The target was the bacterial sulfur reduction protein DsrE.

Target sequence: MKLLFIISTDDPETIYNAMRLANVAVKKGDEVIVFMLGKAVTFEKLPTEPFNFMEQINAFQGDFYV

Starting antibody Fv, with heavy (HC) and light (LC) chains each numbered sequentially: VH: QVQLQESGPGLVKPSETLSLTCTVSGGSISAILNYWGWIRQPPGKGLEWIGSIDYSGSTNYNPSLKSRVTISVDTSKNQFSLKMNSMTAADTAVYYCARFRKRLDEGGDLNRGGGADYWGQGTLVTVSS VL: QSALTQPPSVSGAPGQRVAISCTGSSALFGPGSYIHWYQQLPRTAPKLLIYGNDKRASGVPDRFSGSQSGTSASLVITGLQPEDEADYFCQSYGKSTGVTVFGTGTKVTVL

All structures and binding effects described here were computed, not measured.

The first step was HC p.Gly108Asn, at a CDR-H3 glycine that grazed the target's Glu44 and Met54. Its predicted effect on target engagement was a reduction, and the starting design remained the current lead. No reliable pose emerged, so the contacts offered no explanation.

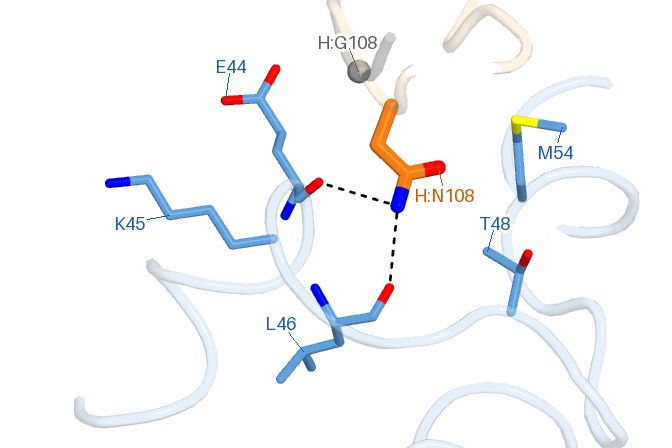
HC p.Gly108Asn near target Glu44, Lys45 and Met54, with the old side chain gray, the new one orange and target residues blue. The close-ups each come from a single predicted structure, whose polar contacts are dashed; the text goes by what most predictions agree on, which may be fewer bonds.

Next came HC p.Gly27Ser/p.Ile32Gln/p.Arg101His. In CDR-H1, Gly27 had skimmed target Asp63, while Ile32 had paired backbones with target Phe64 and packed against Phe64 and Val66. In CDR-H3, Arg101 had hydrogen-bonded to the target backbone at Phe60 and Gly62 and leaned on Gln61. The variant was predicted to bind far better and became the current lead.

HC Ser27 now hydrogen-bonded to target Asp63. HC Gln32 kept the backbone pairing, packed on target Tyr65 and bonded to the Val66 backbone, while HC His101 kept the Phe60 bond and rested on target Asn58. LC Lys55 gained a salt bridge to target Glu55, and target Ile57 exchanged HC Leu104 for HC Leu33 as a packing partner. Added hydrogen bonds along the target strand plausibly helped, but no single mutation could be credited.

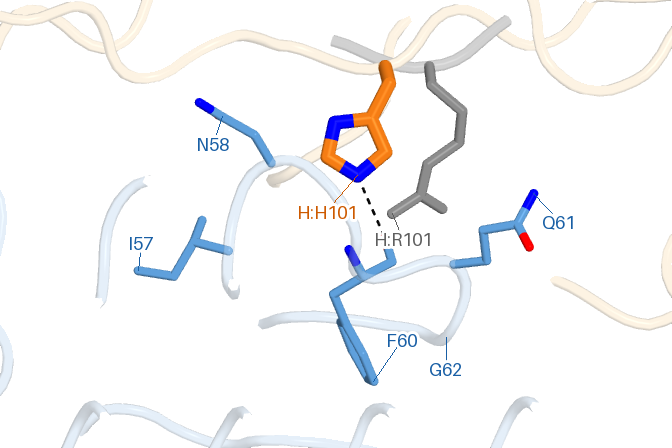
HC p.Arg101His beside target Asn58, Phe60, Gln61 and Gly62.

HC p.Leu104Trp enlarged a CDR-H3 residue that lay against target Phe43, Glu44 and Met54 and bonded through its backbone to Asn58. The modelled result was a loss of binding. Tryptophan kept those contacts and reached target Ile57, but HC Leu33 lost its own contact there, suggesting that the bulky ring displaced useful packing.

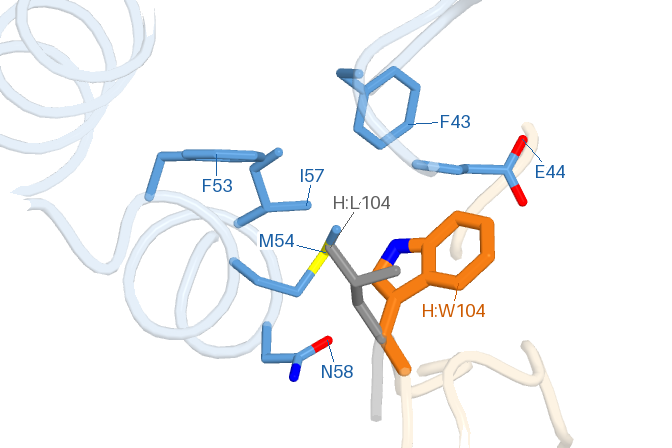
HC p.Leu104Trp among target Phe43, Glu44, Met54 and Ile57.

HC p.Leu104Thr/p.Tyr118Leu changed the same leucine along with a CDR-H3 tyrosine that brushed target Gln61. This pair lowered predicted affinity sharply. No dependable pose was found. Short, polar threonine may have covered the helical patch poorly, though the two mutations were not separated.

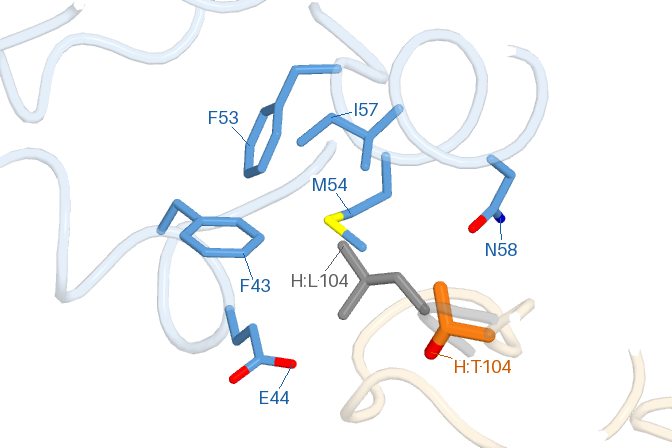
HC p.Leu104Thr among target Phe43, Met54, Ile57 and Asn58.

In HC p.Ala31Ser/p.Gln32Ser, the alanine had packed on target Asp63 and Tyr65, and the glutamine had engaged Phe64, Tyr65 and Val66. Computed binding was about preserved, and the current lead stayed. Both serines bonded to the target's Phe64 backbone, but neither packed on Tyr65, and the Val66 bond disappeared. HC Leu33 gained target Phe60, while HC Asp109 formed a salt bridge with target Lys45 close to the like-charged Glu44. Gains and losses may have cancelled.

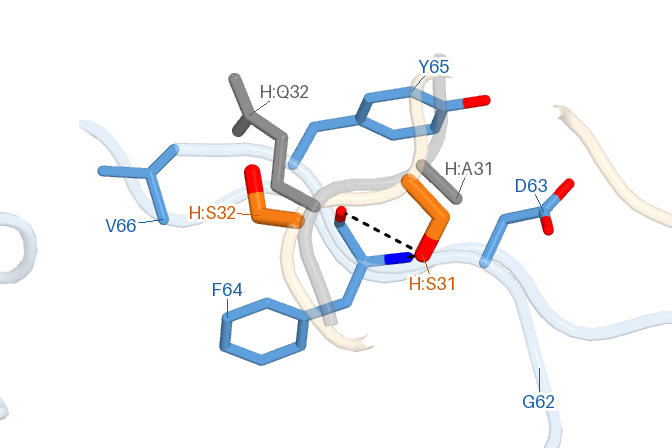
HC p.Ala31Ser/p.Gln32Ser along target Asp63, Phe64, Tyr65 and Val66.

The next step, HC p.Ser30Leu/p.Ala31Thr, replaced that alanine and a neighbouring serine that only grazed target Tyr65. Predicted engagement improved, making this the current lead. HC Leu30 remained peripheral, HC Thr31 packed on target Asp63 and bonded to the Phe64 backbone, and HC Leu33 reached target Phe60. The serine pair had made similar contacts without benefit, so these alone did not explain the gain, and neither mutation was isolated.

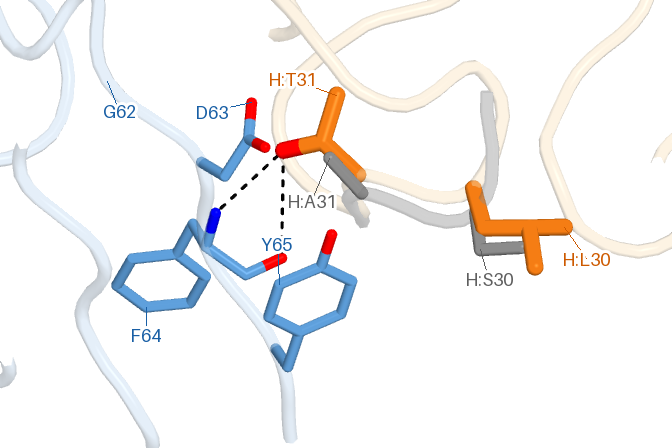
HC p.Ser30Leu/p.Ala31Thr beside target Asp63, Phe64 and Tyr65.

HC p.Gln32Lys put a charge where glutamine had paired backbones with target Phe64 and packed on Tyr65. The variant was expected to bind worse. Lysine retained the pairing but packed on target Phe64 and Val66 instead, and HC Leu110 gained a backbone bond to target Glu44. A charge may have been unwelcome beside these nonpolar side chains.

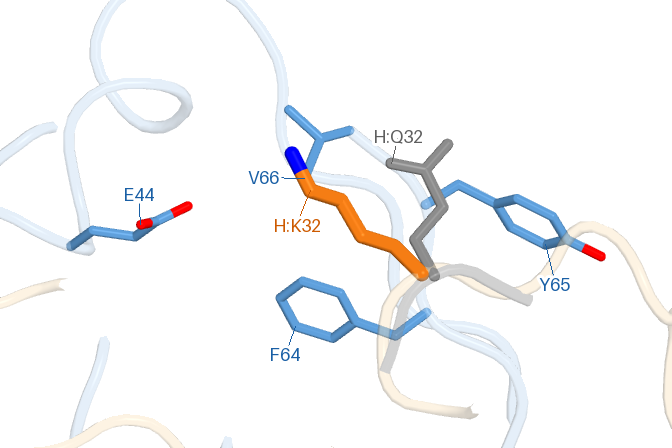
HC p.Gln32Lys near target Phe64, Tyr65 and Val66.

HC p.Thr31Arg replaced the threonine that sat against target Asp63 and bonded to the Phe64 backbone. The computed result was a large loss of binding, with no credible pose. Although arginine could in principle pair with aspartate, a site that had accepted alanine, serine and threonine probably lacked room for it.

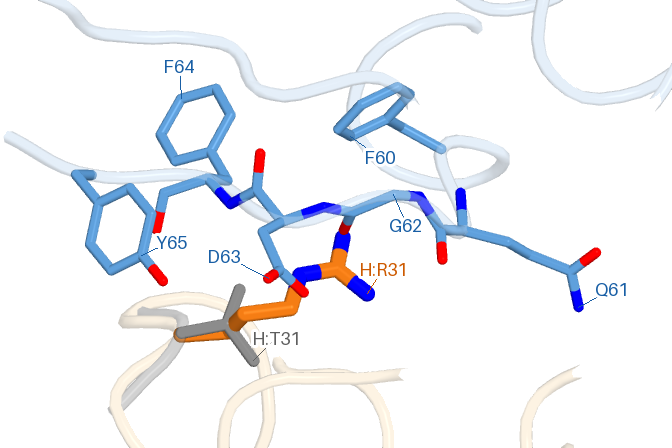
HC p.Thr31Arg overlaid on the current lead's pose, near target Gly62, Asp63 and Phe64.

HC p.Leu30Phe/p.Leu104Ala/p.Tyr118Asn combined mutations at the light contacts with target Tyr65 and Gln61 with one at the leucine covering Phe43, Glu44 and Met54. Together they lowered predicted affinity. HC Phe30 stayed marginal and HC Asn118 made no lasting contact. HC Ala104 kept target Met54 and the Asn58 bond but lost Phe43 and Glu44, while HC Glu106 left Met54. New hydrogen bonds from HC Arg99 and His101 apparently did not offset the thinner packing, though this step could not apportion blame.

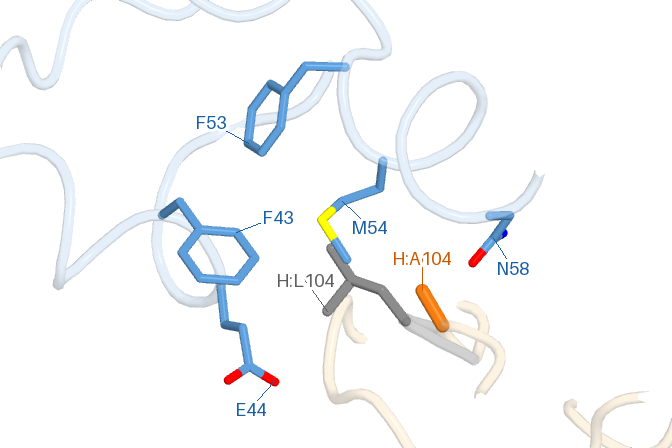
HC p.Leu104Ala, from the combined variant, near target Phe43, Glu44 and Met54.

HC p.Leu33Phe/LC p.Tyr51Val altered a CDR-H1 leucine nestled among target Ile57, Phe60 and Phe64, and a framework tyrosine at the fringe of target Asn58 and Ala59. Modelled binding was severely impaired, and no pose could be trusted. Crowding by phenylalanine was plausible, but the LC mutation might also have contributed.

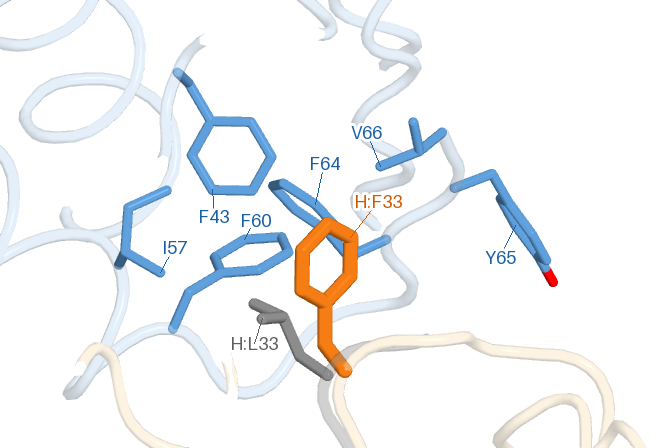
HC p.Leu33Phe overlaid on the current lead's pose, among target Ile57, Phe60 and Phe64.

HC p.Leu104Ala was then made alone, trimming the side chain that covered target Phe43, Glu44 and Met54. Predicted engagement was reduced. Alanine again kept only Met54 and the Asn58 backbone bond, and HC Glu106 again left Met54, although HC Leu110 moved onto target Phe43. With tryptophan also disfavoured, this patch seemed to suit a medium-sized hydrophobic residue.

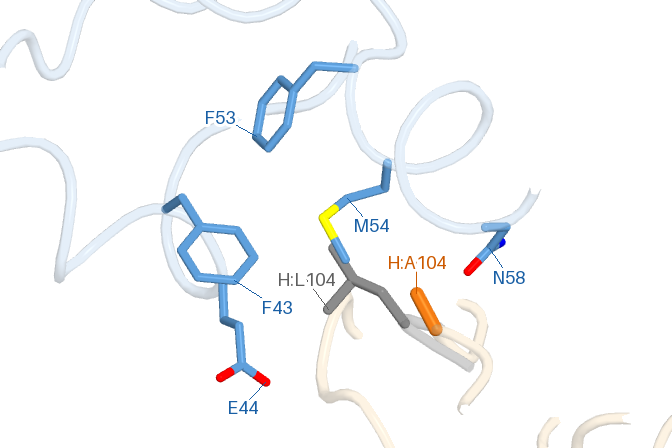
HC p.Leu104Ala facing target Phe43, Glu44, Met54 and Asn58.

HC p.His101Tyr exchanged the ring that rested on target Asn58 and bonded to the Phe60 backbone. The variant was predicted to bind far worse and yielded no convincing pose. Flexible arginine had fitted here, so tyrosine's rigid shape and differently placed hydrogen-bond donor were likelier problems than size alone.

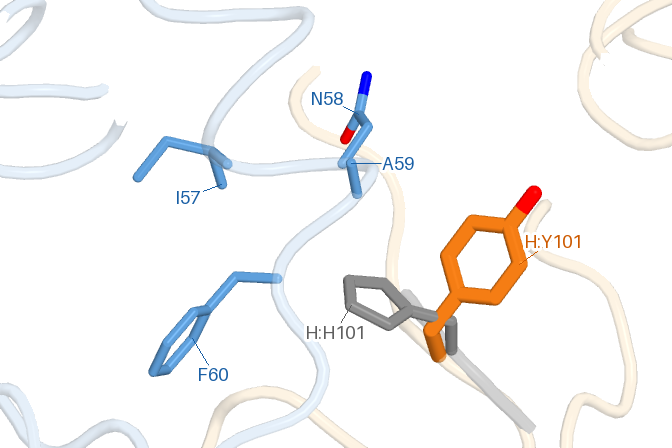
HC p.His101Tyr overlaid on the current lead's pose, near target Asn58, Ala59 and Phe60.

HC p.Gly108Ser returned to the loop glycine, which now skirted target Glu44 and Lys45. The modelled result was an improvement in binding, and this became the current lead. Serine itself hardly met Glu44, but HC Leu104 regained target Ile57 and HC Asp109 bridged to target Lys45, despite nearby Glu44. HC Glu106 lost target Met54. Serine may have steadied the loop in a way that the larger asparagine, tried on the starting design, could not.

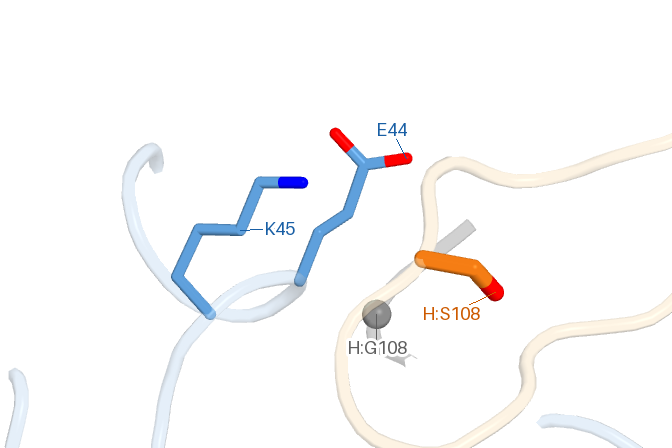
HC p.Gly108Ser beside target Glu44 and Lys45.

HC p.Leu110Tyr changed a CDR-H3 residue whose backbone bonded to target Glu44. It lowered predicted affinity steeply. Tyrosine found no stable contact, and HC Leu104 came away from target Glu44 and Ile57, although HC Asp117 gained a bond to target Gln61. The spread of these changes suggested that the loop had shifted.

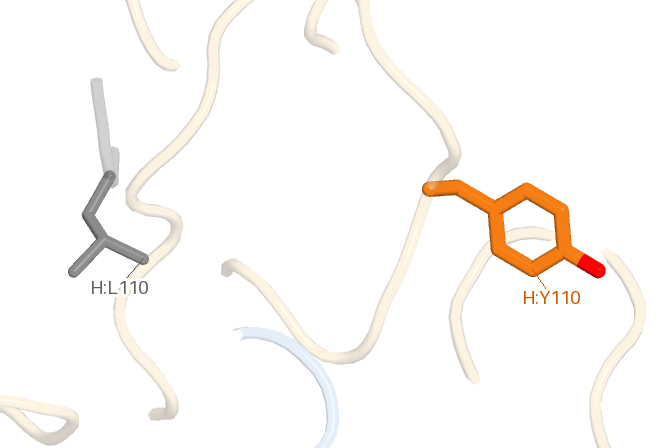
HC p.Leu110Tyr with the current lead overlaid on the variant's pose, and no target residue near enough to draw.

HC p.Leu33Phe was next made by itself, at the leucine packed among target Ile57, Phe60 and Phe64. Computed binding was greatly impaired, again without a reliable pose. The mutation was thus damaging without any LC change, probably because the hydrophobic cluster could not accommodate a larger, flat ring.

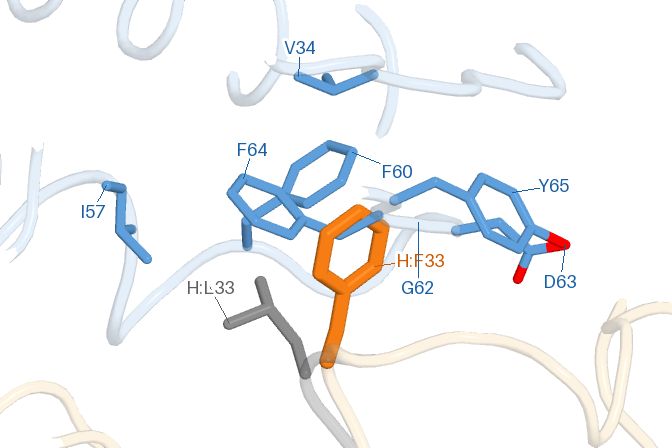
HC p.Leu33Phe alone, overlaid on the current lead's pose near target Ile57, Phe60 and Phe64.

HC p.Leu110Asn placed a polar side chain at the position backbone-bonded to target Glu44. Predicted engagement was much reduced. Asparagine lost that bond and lay against target Asn58, and HC Leu104 again gave up Glu44 and Ile57, despite new bonds from HC His101 and Asp117. Since unlike substitutions caused similar disruption, leucine probably helped hold the loop's shape.

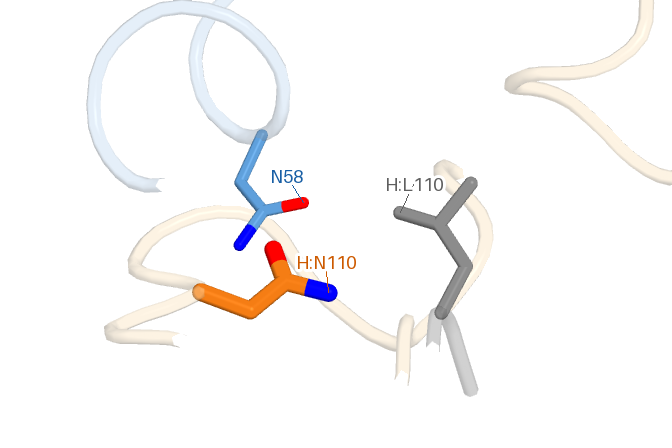
HC p.Leu110Asn near target Asn58, with the current lead overlaid on the variant's pose.

HC p.Asp109Tyr replaced the aspartate that bridged to target Lys45 while pressing against like-charged Glu44. The variant was predicted to bind far worse, with no trustworthy pose. Any relief of repulsion was presumably outweighed by the lost salt bridge or the added bulk.

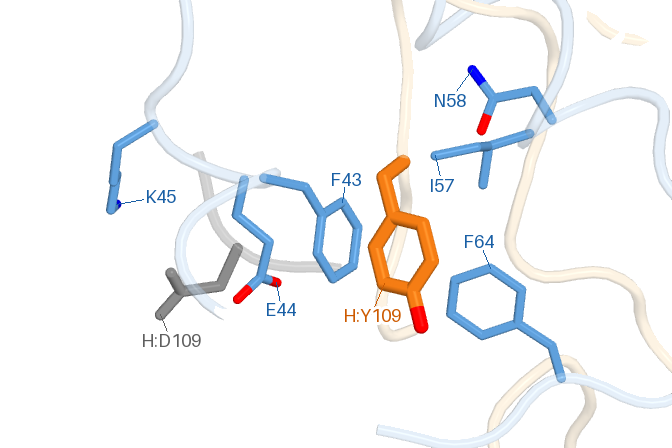
HC p.Asp109Tyr overlaid on the current lead's pose, near target Phe43, Glu44 and Lys45.

The best design overall carried HC p.Gly27Ser/p.Ser30Leu/p.Ala31Thr/p.Ile32Gln/p.Arg101His/p.Gly108Ser. It was predicted to bind far better than the start, with moderate confidence in its interface.

Final sequence: VH: QVQLQESGPGLVKPSETLSLTCTVSGSSILTQLNYWGWIRQPPGKGLEWIGSIDYSGSTNYNPSLKSRVTISVDTSKNQFSLKMNSMTAADTAVYYCARFHKRLDEGSDLNRGGGADYWGQGTLVTVSS VL: QSALTQPPSVSGAPGQRVAISCTGSSALFGPGSYIHWYQQLPRTAPKLLIYGNDKRASGVPDRFSGSQSGTSASLVITGLQPEDEADYFCQSYGKSTGVTVFGTGTKVTVL

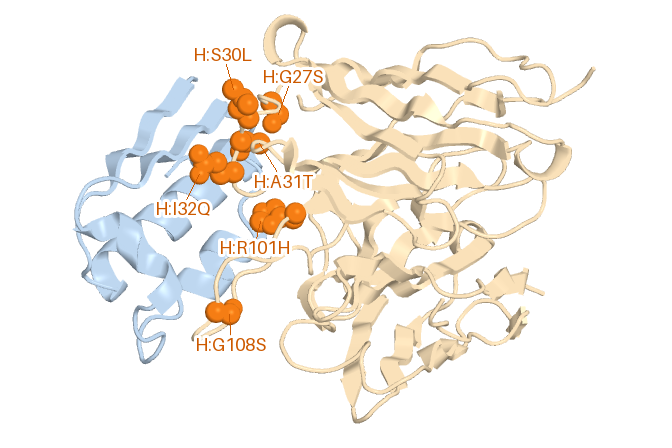
The whole final complex, with the target pale blue, the binder pale orange and side chains differing from the start as orange spheres.

The predictions favoured a binder that followed the target's Asp63 to Val66 strand with CDR-H1, using hydrogen bonds from HC Ser27 and Ser28, a small hydroxyl-bearing residue at HC 31 and an uncharged one at HC 32 pairing backbones with Phe64. Leucine suited both hydrophobic anchors: HC 33 against target Ile57, Phe60 and Phe64, and HC 104 against target Phe43, Met54 and Ile57. HC Arg99 and His101 bonded to the target backbone at Gln61 and Phe60, and HC Arg103 packed on target Asn58. At the rim, HC Asp109 met target Lys45 and LC Lys55 met target Glu55, with HC Ser108 and Leu110 apparently supporting the CDR-H3 loop.

The models argued against positive side chains at HC 31 and 32, shrinking HC 104, asparagine at HC 108 or 110, and larger aromatic residues at HC 33, 101, 104, 109 or 110.